Redesigning an antibody against a Chlamydiota DUF971 protein

The surface this antibody covers is made mostly of beta strands and adjoining loops near the N-terminus of a DUF971 domain-containing protein from a Chlamydiota bacterium.

Target sequence: MKEILLEMRQIGATTIELTYSDGVIKKLHLETVQKNCGCTRCKGGQAVAHPGVSVSKVSTVGRFGLKFYFLKGCQQGIYGHKQLRDIPCDF

Starting antibody Fv: VH: EVQLVESGGDLVKPGGSLKLSCAASGFTFQWSGLSWVRQTPDKRLEWVATIRFDGAGKYYPDTVKGRFTISRDNAKNTLYLQMSSLKSEDTAMYYCTRRAYDRDGTVLGLGYWGQGTSVTVSS VL: NIMMTQSPSSLAVSAGEKVTMNCKSSQSLFSSKQNKNLLAWYQQKPGQSPKLLIYWASNRYSGVPDRFTGSGSGTDFTLTISSVQTEDLAVYYCHQVLNLVILTFGGGTKLEIK

Folding the sequences together gives this model.
Amino acid sequence: MKEILLEMRQIGATTIELTYSDGVIKKLHLETVQKNCGCTRCKGGQAVAHPGVSVSKVSTVGRFGLKFYFLKGCQQGIYGHKQLRDIPCDF
Amino acid sequence: EVQLVESGGDLVKPGGSLKLSCAASGFTFQWSGLSWVRQTPDKRLEWVATIRFDGAGKYYPDTVKGRFTISRDNAKNTLYLQMSSLKSEDTAMYYCTRRAYDRDGTVLGLGYWGQGTSVTVSS
Amino acid sequence: NIMMTQSPSSLAVSAGEKVTMNCKSSQSLFSSKQNKNLLAWYQQKPGQSPKLLIYWASNRYSGVPDRFTGSGSGTDFTLTISSVQTEDLAVYYCHQVLNLVILTFGGGTKLEIK
């Protein structure tokens, strides 16, 4: 079975958990997600993650990834499912 | 408090169609994956369908694939099961279910079940 | 798919007796990622929906009396009721929690009180 993102949970304002079909759970601060932005500007070394950042919305982008609508900082990044799964858990 | 309420079960003839609903509250529905599980008259529990939080992934056993469609309306916090080409072996109590997590965010099992809605397929 | 087999299919005991029922999976349910055996037990009383009873093979869910004990590992699991009470009349199901998409259950063990 492919590792499929099945659901997610927001824990408080600043933490997200991603649950995959094989039982893996990624526990991430939203700041950590923001640090991993892959948009052109952030890849160019201009990524700025805001401590304690939250989101207003998380949406899917086709079958490939998620877009996080951060309340501060870069909102351009699209985060691939493999990319998100490969981020080390914060806790 | 998490609540799941199924509806739409009925008596239908073989070959007929029926759409079940599951109204949800008490959790962030748009971010939760959900499943339908049915209980046949002999009391066996049988998985029917699973849907990804965004509706982009839908999964079925071979017994219902091609006949049943799981769907969701995240604006209405409602899960659906569209059933077509119904057979007598589809007679069951249909439950919608959701995973429970512990305090540390690890999956425990299916912690939330609705009361069920009864489907009878009979001539 | 992960096949789940329960035995016995039914049993009848007097109140106060010890009851043991078994669940076997076609593959190991031990997750090294989580360091847990990913097996759940459910209790379904007459006219009710199933409710989660035991998780991770041996942990009682909230509100479950301590007379219910889950044990086992790998492919072989046991649910024990140390002193059966009349309200324990139910069907008991095991469920693998390793695959979160394809849900598979044991066939159930029906417990009756003489």

Residues marked HC or LC belong to the antibody's heavy or light chain, numbered sequentially along each, and all others belong to the target. Every structure and outcome here is computed, with nothing measured in a lab. Each round mutates the parent sequence, meaning the best design so far, and is compared with it.

Round 1 puts glycine in place of HC Asp102, which grazes Arg9, and isoleucine in place of LC Leu100, which rests on Ser21 and Gly23 and shares a backbone hydrogen bond with Ser21. Is the variant predicted to bind more strongly or more weakly?

Result: Much more weakly. No reliable binding arrangement emerges, and either mutation could be responsible.

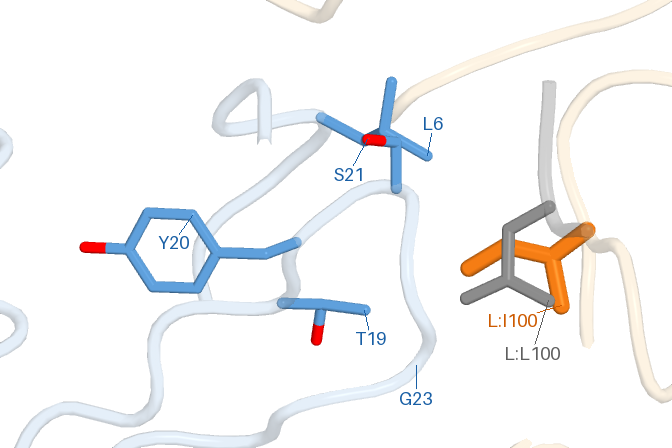
Isoleucine in place of LC Leu100 near Ser21 and Gly23, with the old side chain gray, the new one orange and target residues blue. Each close-up shows one of several predicted models, with close polar atoms joined by dashes; only those that persist from model to model count as bonds in the text.

Round 2 tries lysine in place of HC Arg99, which forms a salt bridge with Glu7, and isoleucine in place of HC Tyr101. That tyrosine hydrogen-bonds to Glu7 and Thr19 and also lies against Arg9 and Ile25. Does predicted binding go up, down or stay flat?

Result: Far down, with no dependable pose. Isoleucine cannot make the tyrosine's side-chain hydrogen bonds, but the two mutations cannot be judged separately.

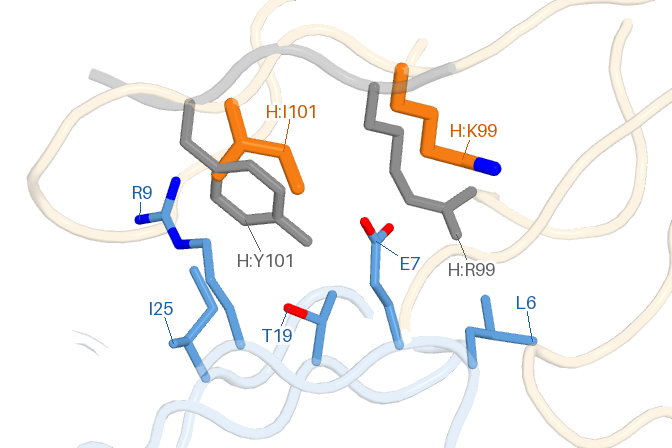
Lysine at HC 99 and isoleucine at HC 101, near Glu7, Arg9 and Thr19.

Round 3 puts glutamine in place of HC Asp54, a CDR-H2 residue touching Thr60. What is the expected effect?

Result: Likely a large loss in binding. The complex becomes uncertain, suggesting that aspartate's shorter reach or its charge matters here.

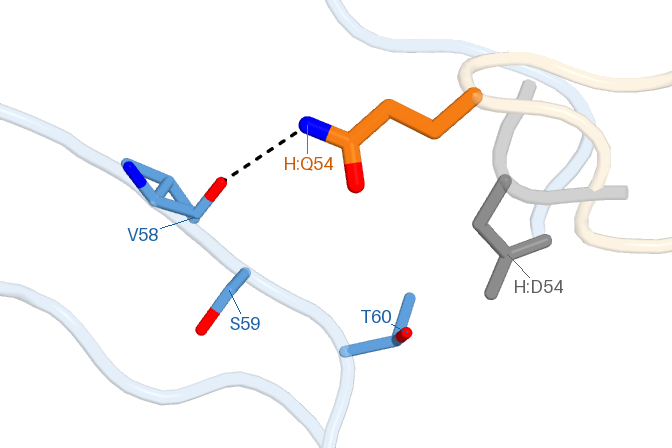
Glutamine in place of HC Asp54, near Thr60.

Round 4 tries aspartate in place of HC Phe53, which lies along Leu5 through Met8, touches Thr60 and makes a backbone hydrogen bond with Leu6. Should we expect a stronger binder or a weaker one?

Result: A far weaker one is predicted, with no convincing pose. A small charged group probably cannot replace a ring on this largely nonpolar patch.

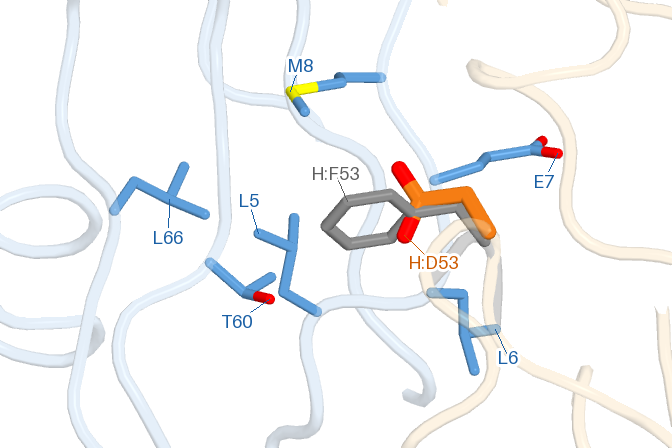
Aspartate in place of HC Phe53, laid onto the parent's pose near Leu5, Met8 and Thr60.

Round 5 puts leucine in place of HC Tyr59, which leans on Ile4. Is computed binding up, down or flat?

Result: Sharply down, and the antibody has no settled position. Being hydrophobic is apparently not enough, and the ring's reach or flat face may be needed.

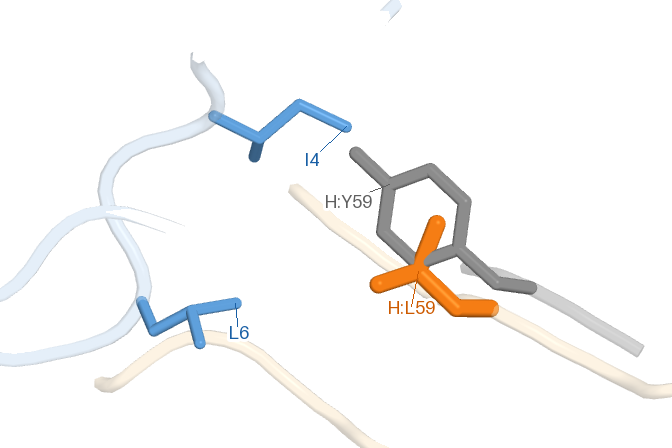
Leucine in place of HC Tyr59, near Ile4 and Leu6.

Round 6 tries tyrosine in place of HC Arg52, which runs along Ile4, Leu5 and Leu6 and hydrogen-bonds to the Leu5 backbone. What is the likely effect?

Result: A predicted loss in binding. The tyrosine touches Ile4 and Leu6 and hydrogen-bonds to Ser21, but leaves Leu5. HC Tyr59 also loses Ile4, and HC Tyr101 loses Ile25 and its bond to Thr19, so the rigid ring may displace its neighbors.

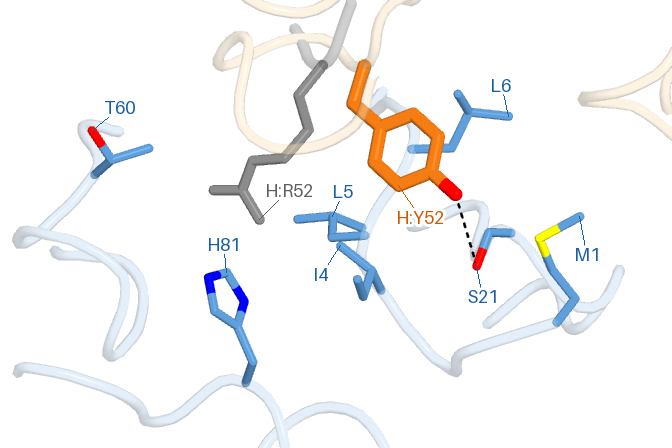
Tyrosine in place of HC Arg52, near Ile4, Leu6 and Ser21.

Round 7 puts tyrosine in place of HC Trp31, a CDR-H1 residue that covers Met8, Arg9, Gln10 and Val58 and pairs its backbone with Met8. Is the modelled binder stronger or weaker?

Result: Stronger, and it becomes the parent sequence. Tyrosine touches less of the target but holds on to Met8 and adds a hydrogen bond to the Val58 backbone. That well-placed bond may outweigh the lost bulk.

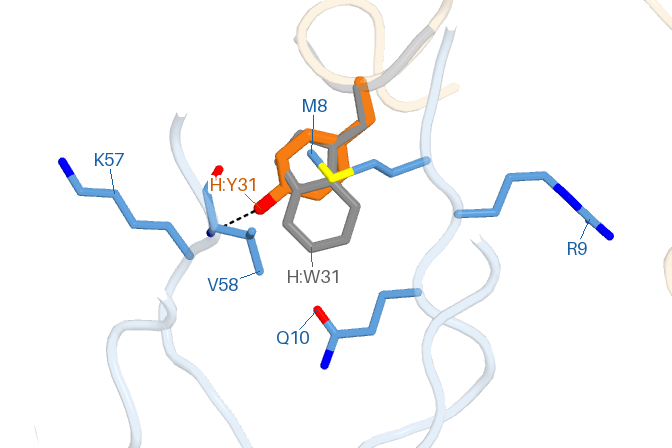
Tyrosine in place of HC Trp31, near Met8 and Val58.

Round 8 tries histidine in place of HC Arg99, the salt-bridge partner of Glu7. Does predicted binding rise, fall or hold?

Result: It falls steeply, leaving no trustworthy pose. Histidine is usually uncharged, and its ring may fit poorly where a flexible chain sat.

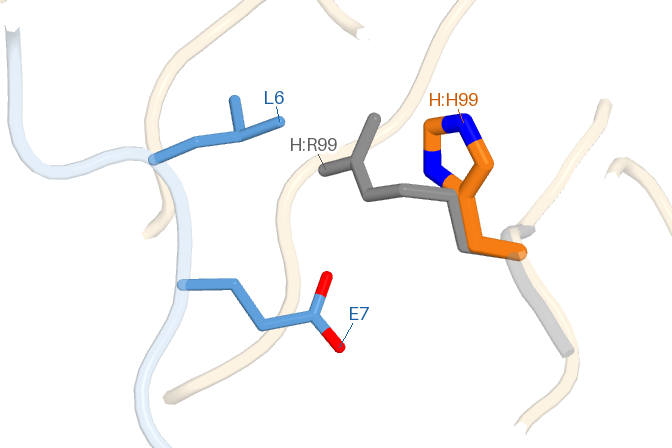
Histidine in place of HC Arg99, near Leu6 and Glu7.

Round 9 puts glutamate in place of HC Tyr31, which contacts Met8 and the Val58 backbone. What should we expect?

Result: A large predicted loss in binding. Glutamate retains Met8 and touches Arg9, but the Val58 bond goes, and HC Tyr101 loses Ile25 and its bond to Thr19. The site seems to prefer an aromatic hydrogen-bond donor to an acid.

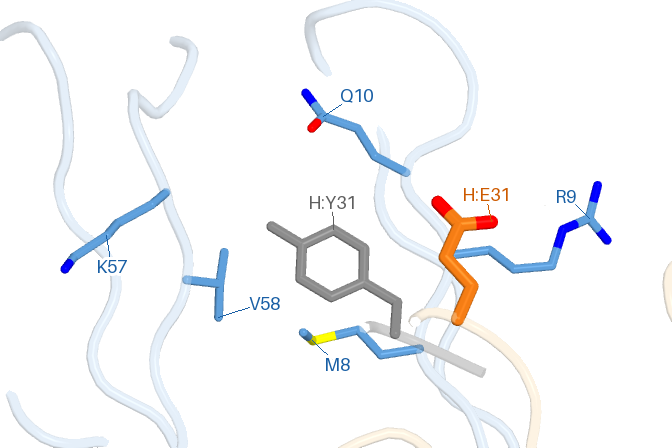
Glutamate in place of HC Tyr31, near Met8, Arg9 and Val58.

Round 10 tries serine in place of HC Thr106, a CDR-H3 residue brushing Ile25 and Lys27. Is the predicted binder stronger or weaker?

Result: Stronger, so the mutation joins the parent sequence. Serine brushes the same residues, while LC Lys33 loses its salt bridge with Asp22 and its contact with Val24. These contacts do not explain the gain.

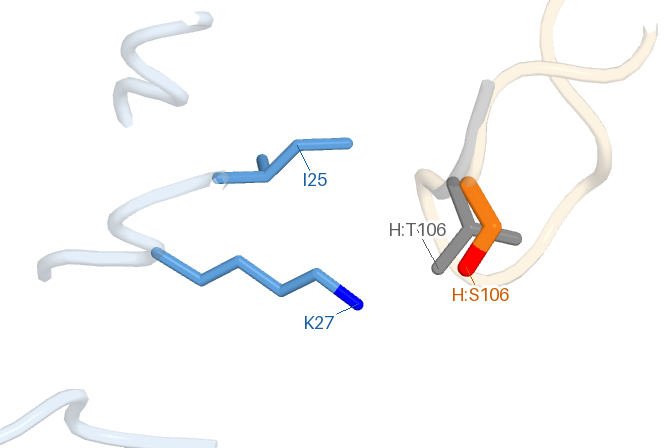
Serine in place of HC Thr106, near Ile25 and Lys27.

Round 11 puts lysine in place of HC Tyr31, which holds Met8 and Val58, and glutamine in place of HC Tyr101, which contacts Glu7, Arg9, Thr19 and Ile25. Is modelled binding up, down or flat?

Result: Far down, with no credible arrangement. Losing two interface rings is a plausible cause, though each one's share is unknown.

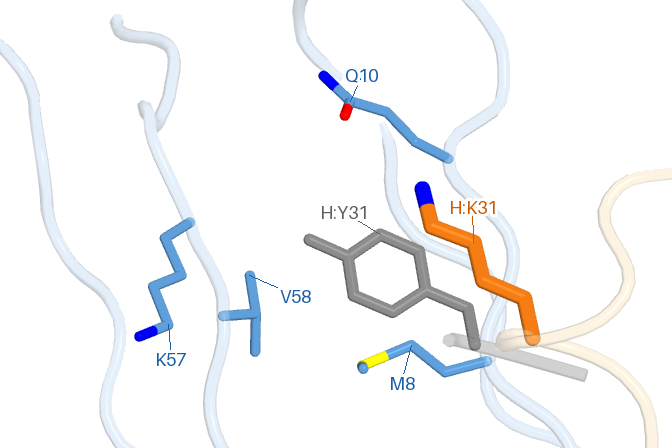
Lysine in place of HC Tyr31, near Met8 and Val58.

Round 12 tries threonine in place of HC Ser32, which skims Glu7, and glutamine in place of LC Leu98, which skims Ser21 and Asp22. What is the likely effect?

Result: No real change in predicted binding, so the parent sequence stays. Both contacts remain faint, with glutamine also nearing Gly23, which suggests that neither side chain bears much load.

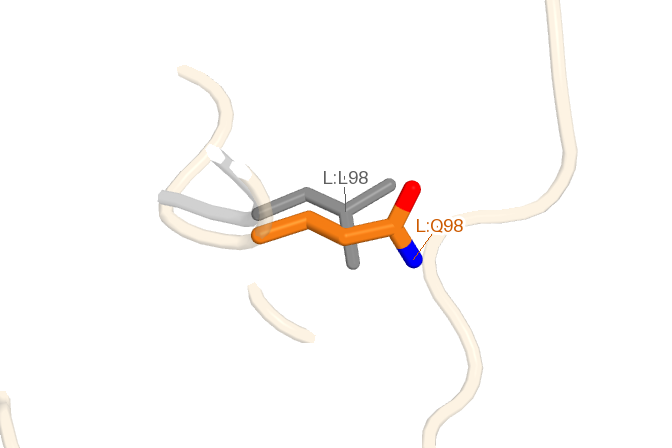
Glutamine in place of LC Leu98, with no target residue close enough to draw.

Round 13 puts glycine in place of HC Ser32, at the edge of Glu7, and leucine in place of HC Arg99, which pairs with Glu7's charge. Should we expect stronger or weaker binding?

Result: Stronger binding is predicted, and both mutations are carried forward. Glycine still skims Glu7, and leucine only brushes Leu6, Glu7 and Thr19, but HC Arg98 takes over the salt bridge. LC Val101 gains Ile4, while HC Arg52 and HC Phe53 loosen their hold around Leu5 and Leu6. The pair may let the loops resettle, and neither mutation can be credited alone.

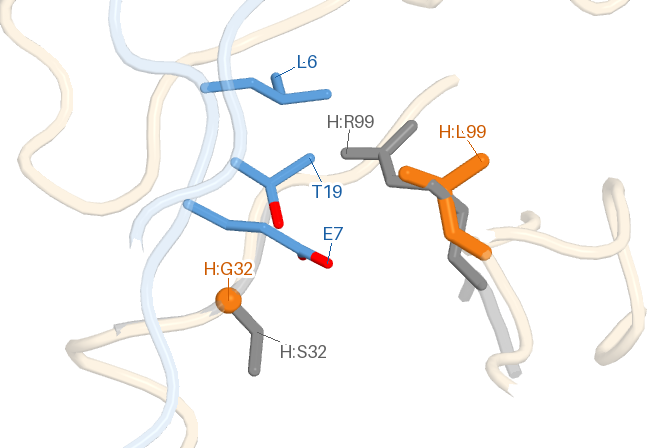
Leucine at HC 99 and glycine at HC 32, near Leu6, Glu7 and Thr19.

Round 14 tries phenylalanine in place of HC Leu99, which lightly touches Leu6, Glu7 and Thr19. Is predicted binding up, down or flat?

Result: Steeply down, without a reliable pose. Together with histidine, this suggests that rings do not fit here.

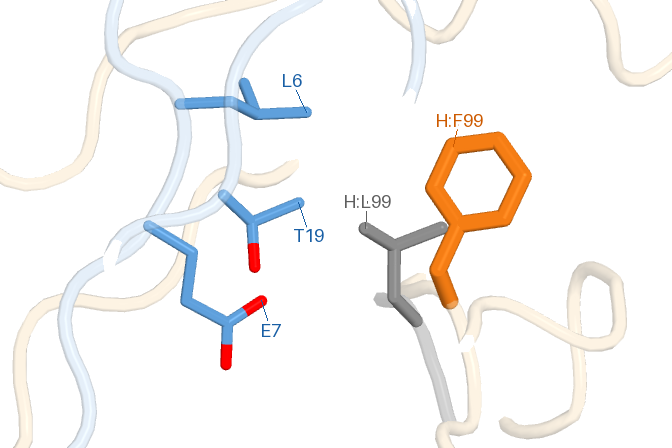
Phenylalanine in place of HC Leu99, near Leu6, Glu7 and Thr19.

Round 15 puts asparagine in place of HC Tyr59, the ring against Ile4. What is the expected effect?

Result: Likely a large loss in binding, with the complex left uncertain. Polar and nonpolar replacements have both fared badly, which points to tyrosine's size and shape.

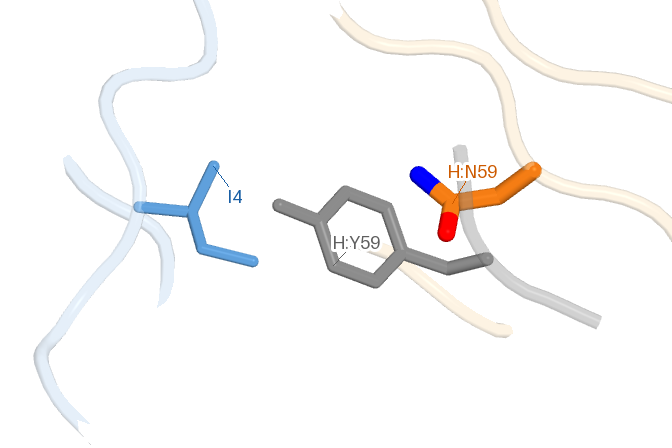
Asparagine in place of HC Tyr59, near Ile4.

Round 16 tries glutamate in place of HC Gly33, whose backbone hydrogen-bonds to Glu7. Is the computed binder stronger or weaker?

Result: Much weaker, with no convincing pose. The added side chain probably crowds the site and brings like charges together.

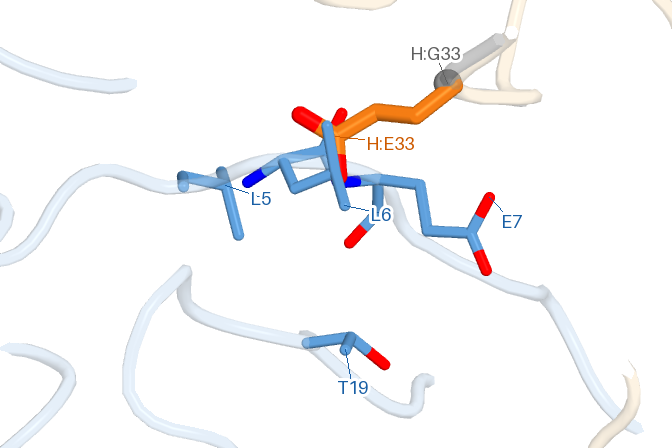
Glutamate in place of HC Gly33, laid onto the parent's pose near Leu6 and Glu7.

Round 17 puts lysine in place of LC Leu98, on the fringe of Ser21, Asp22 and Gly23. Is predicted binding up, down or flat?

Result: Flat, and the parent sequence stays. Lysine makes the same faint contacts and no salt bridge with Asp22, perhaps because it sits too far away.

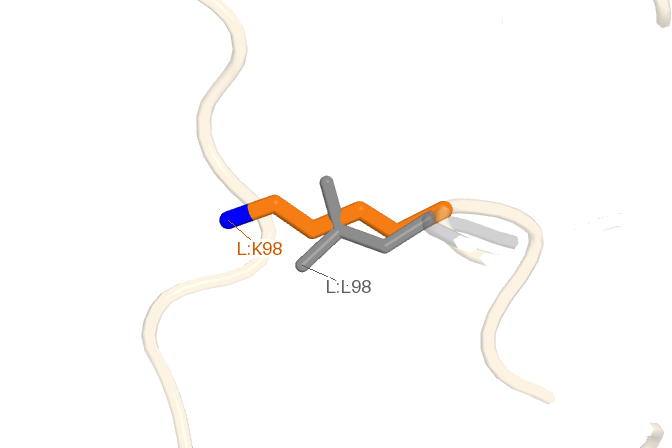
Lysine in place of LC Leu98, with no target residue close enough to draw.

Round 18 tries phenylalanine in place of LC Leu100, the CDR-L3 residue on Ser21 and Gly23. What is the likely effect?

Result: A large predicted loss in binding. The backbone bond to Ser21 survives, but the ring lies on Thr19 and Gly23. HC Phe53 gains Thr60, while HC Tyr101 loses Ile25 and LC Val101 loses Ile4. The site appears sensitive to side-chain shape.

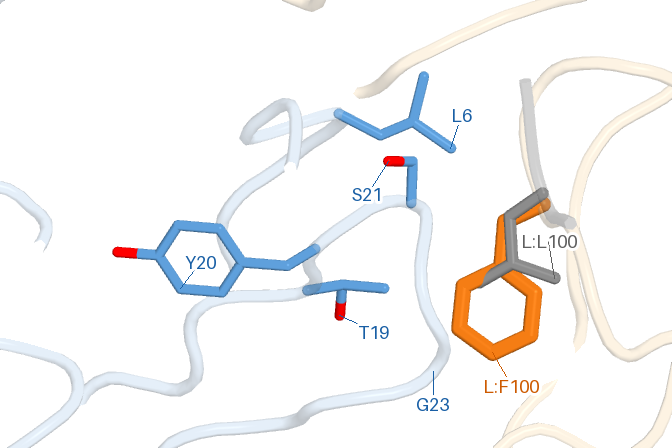
Phenylalanine in place of LC Leu100, near Thr19, Ser21 and Gly23.

The best design is the one from round 13, carrying HC Tyr31, HC Gly32, HC Leu99 and HC Ser106. It is predicted to bind far better than the start, with a confidently modelled interface.

Final sequence: VH: EVQLVESGGDLVKPGGSLKLSCAASGFTFQYGGLSWVRQTPDKRLEWVATIRFDGAGKYYPDTVKGRFTISRDNAKNTLYLQMSSLKSEDTAMYYCTRLAYDRDGSVLGLGYWGQGTSVTVSS VL: NIMMTQSPSSLAVSAGEKVTMNCKSSQSLFSSKQNKNLLAWYQQKPGQSPKLLIYWASNRYSGVPDRFTGSGSGTDFTLTISSVQTEDLAVYYCHQVLNLVILTFGGGTKLEIK

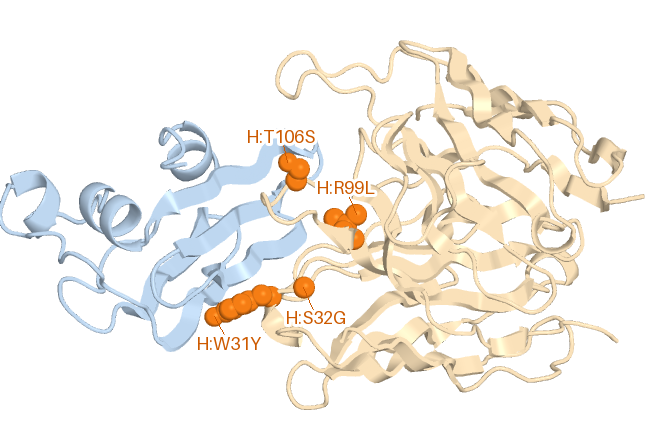
The final complex, with the target pale blue, the binder pale orange and changed side chains as orange spheres.

The predictions favor a binder that grips the strand from Leu6 to Met8, with backbone hydrogen bonds from HC Phe53, HC Gly33 and HC Tyr31. They favor aromatic rings around it: HC Tyr31 reaching the Val58 backbone, HC Phe53 over Leu5 and Met8, HC Tyr59 on Ile4, and probably HC Tyr101 between Glu7 and Thr19, though it is never mutated alone. Glu7 has an arginine partner, which can come from HC 98 when HC 32 is glycine and HC 99 is leucine. Flexible HC Arg52 beside Ile4, short HC Asp54 at Thr60, small HC Ser106 and LC Leu100 against Ser21 complete the preferred set, while LC 98 tolerates change.

The predictions disfavor acids at HC 31, HC 33 and HC 53, rings at HC 52, HC 99 and LC 100, glutamine at HC 54, and smaller side chains at HC 59.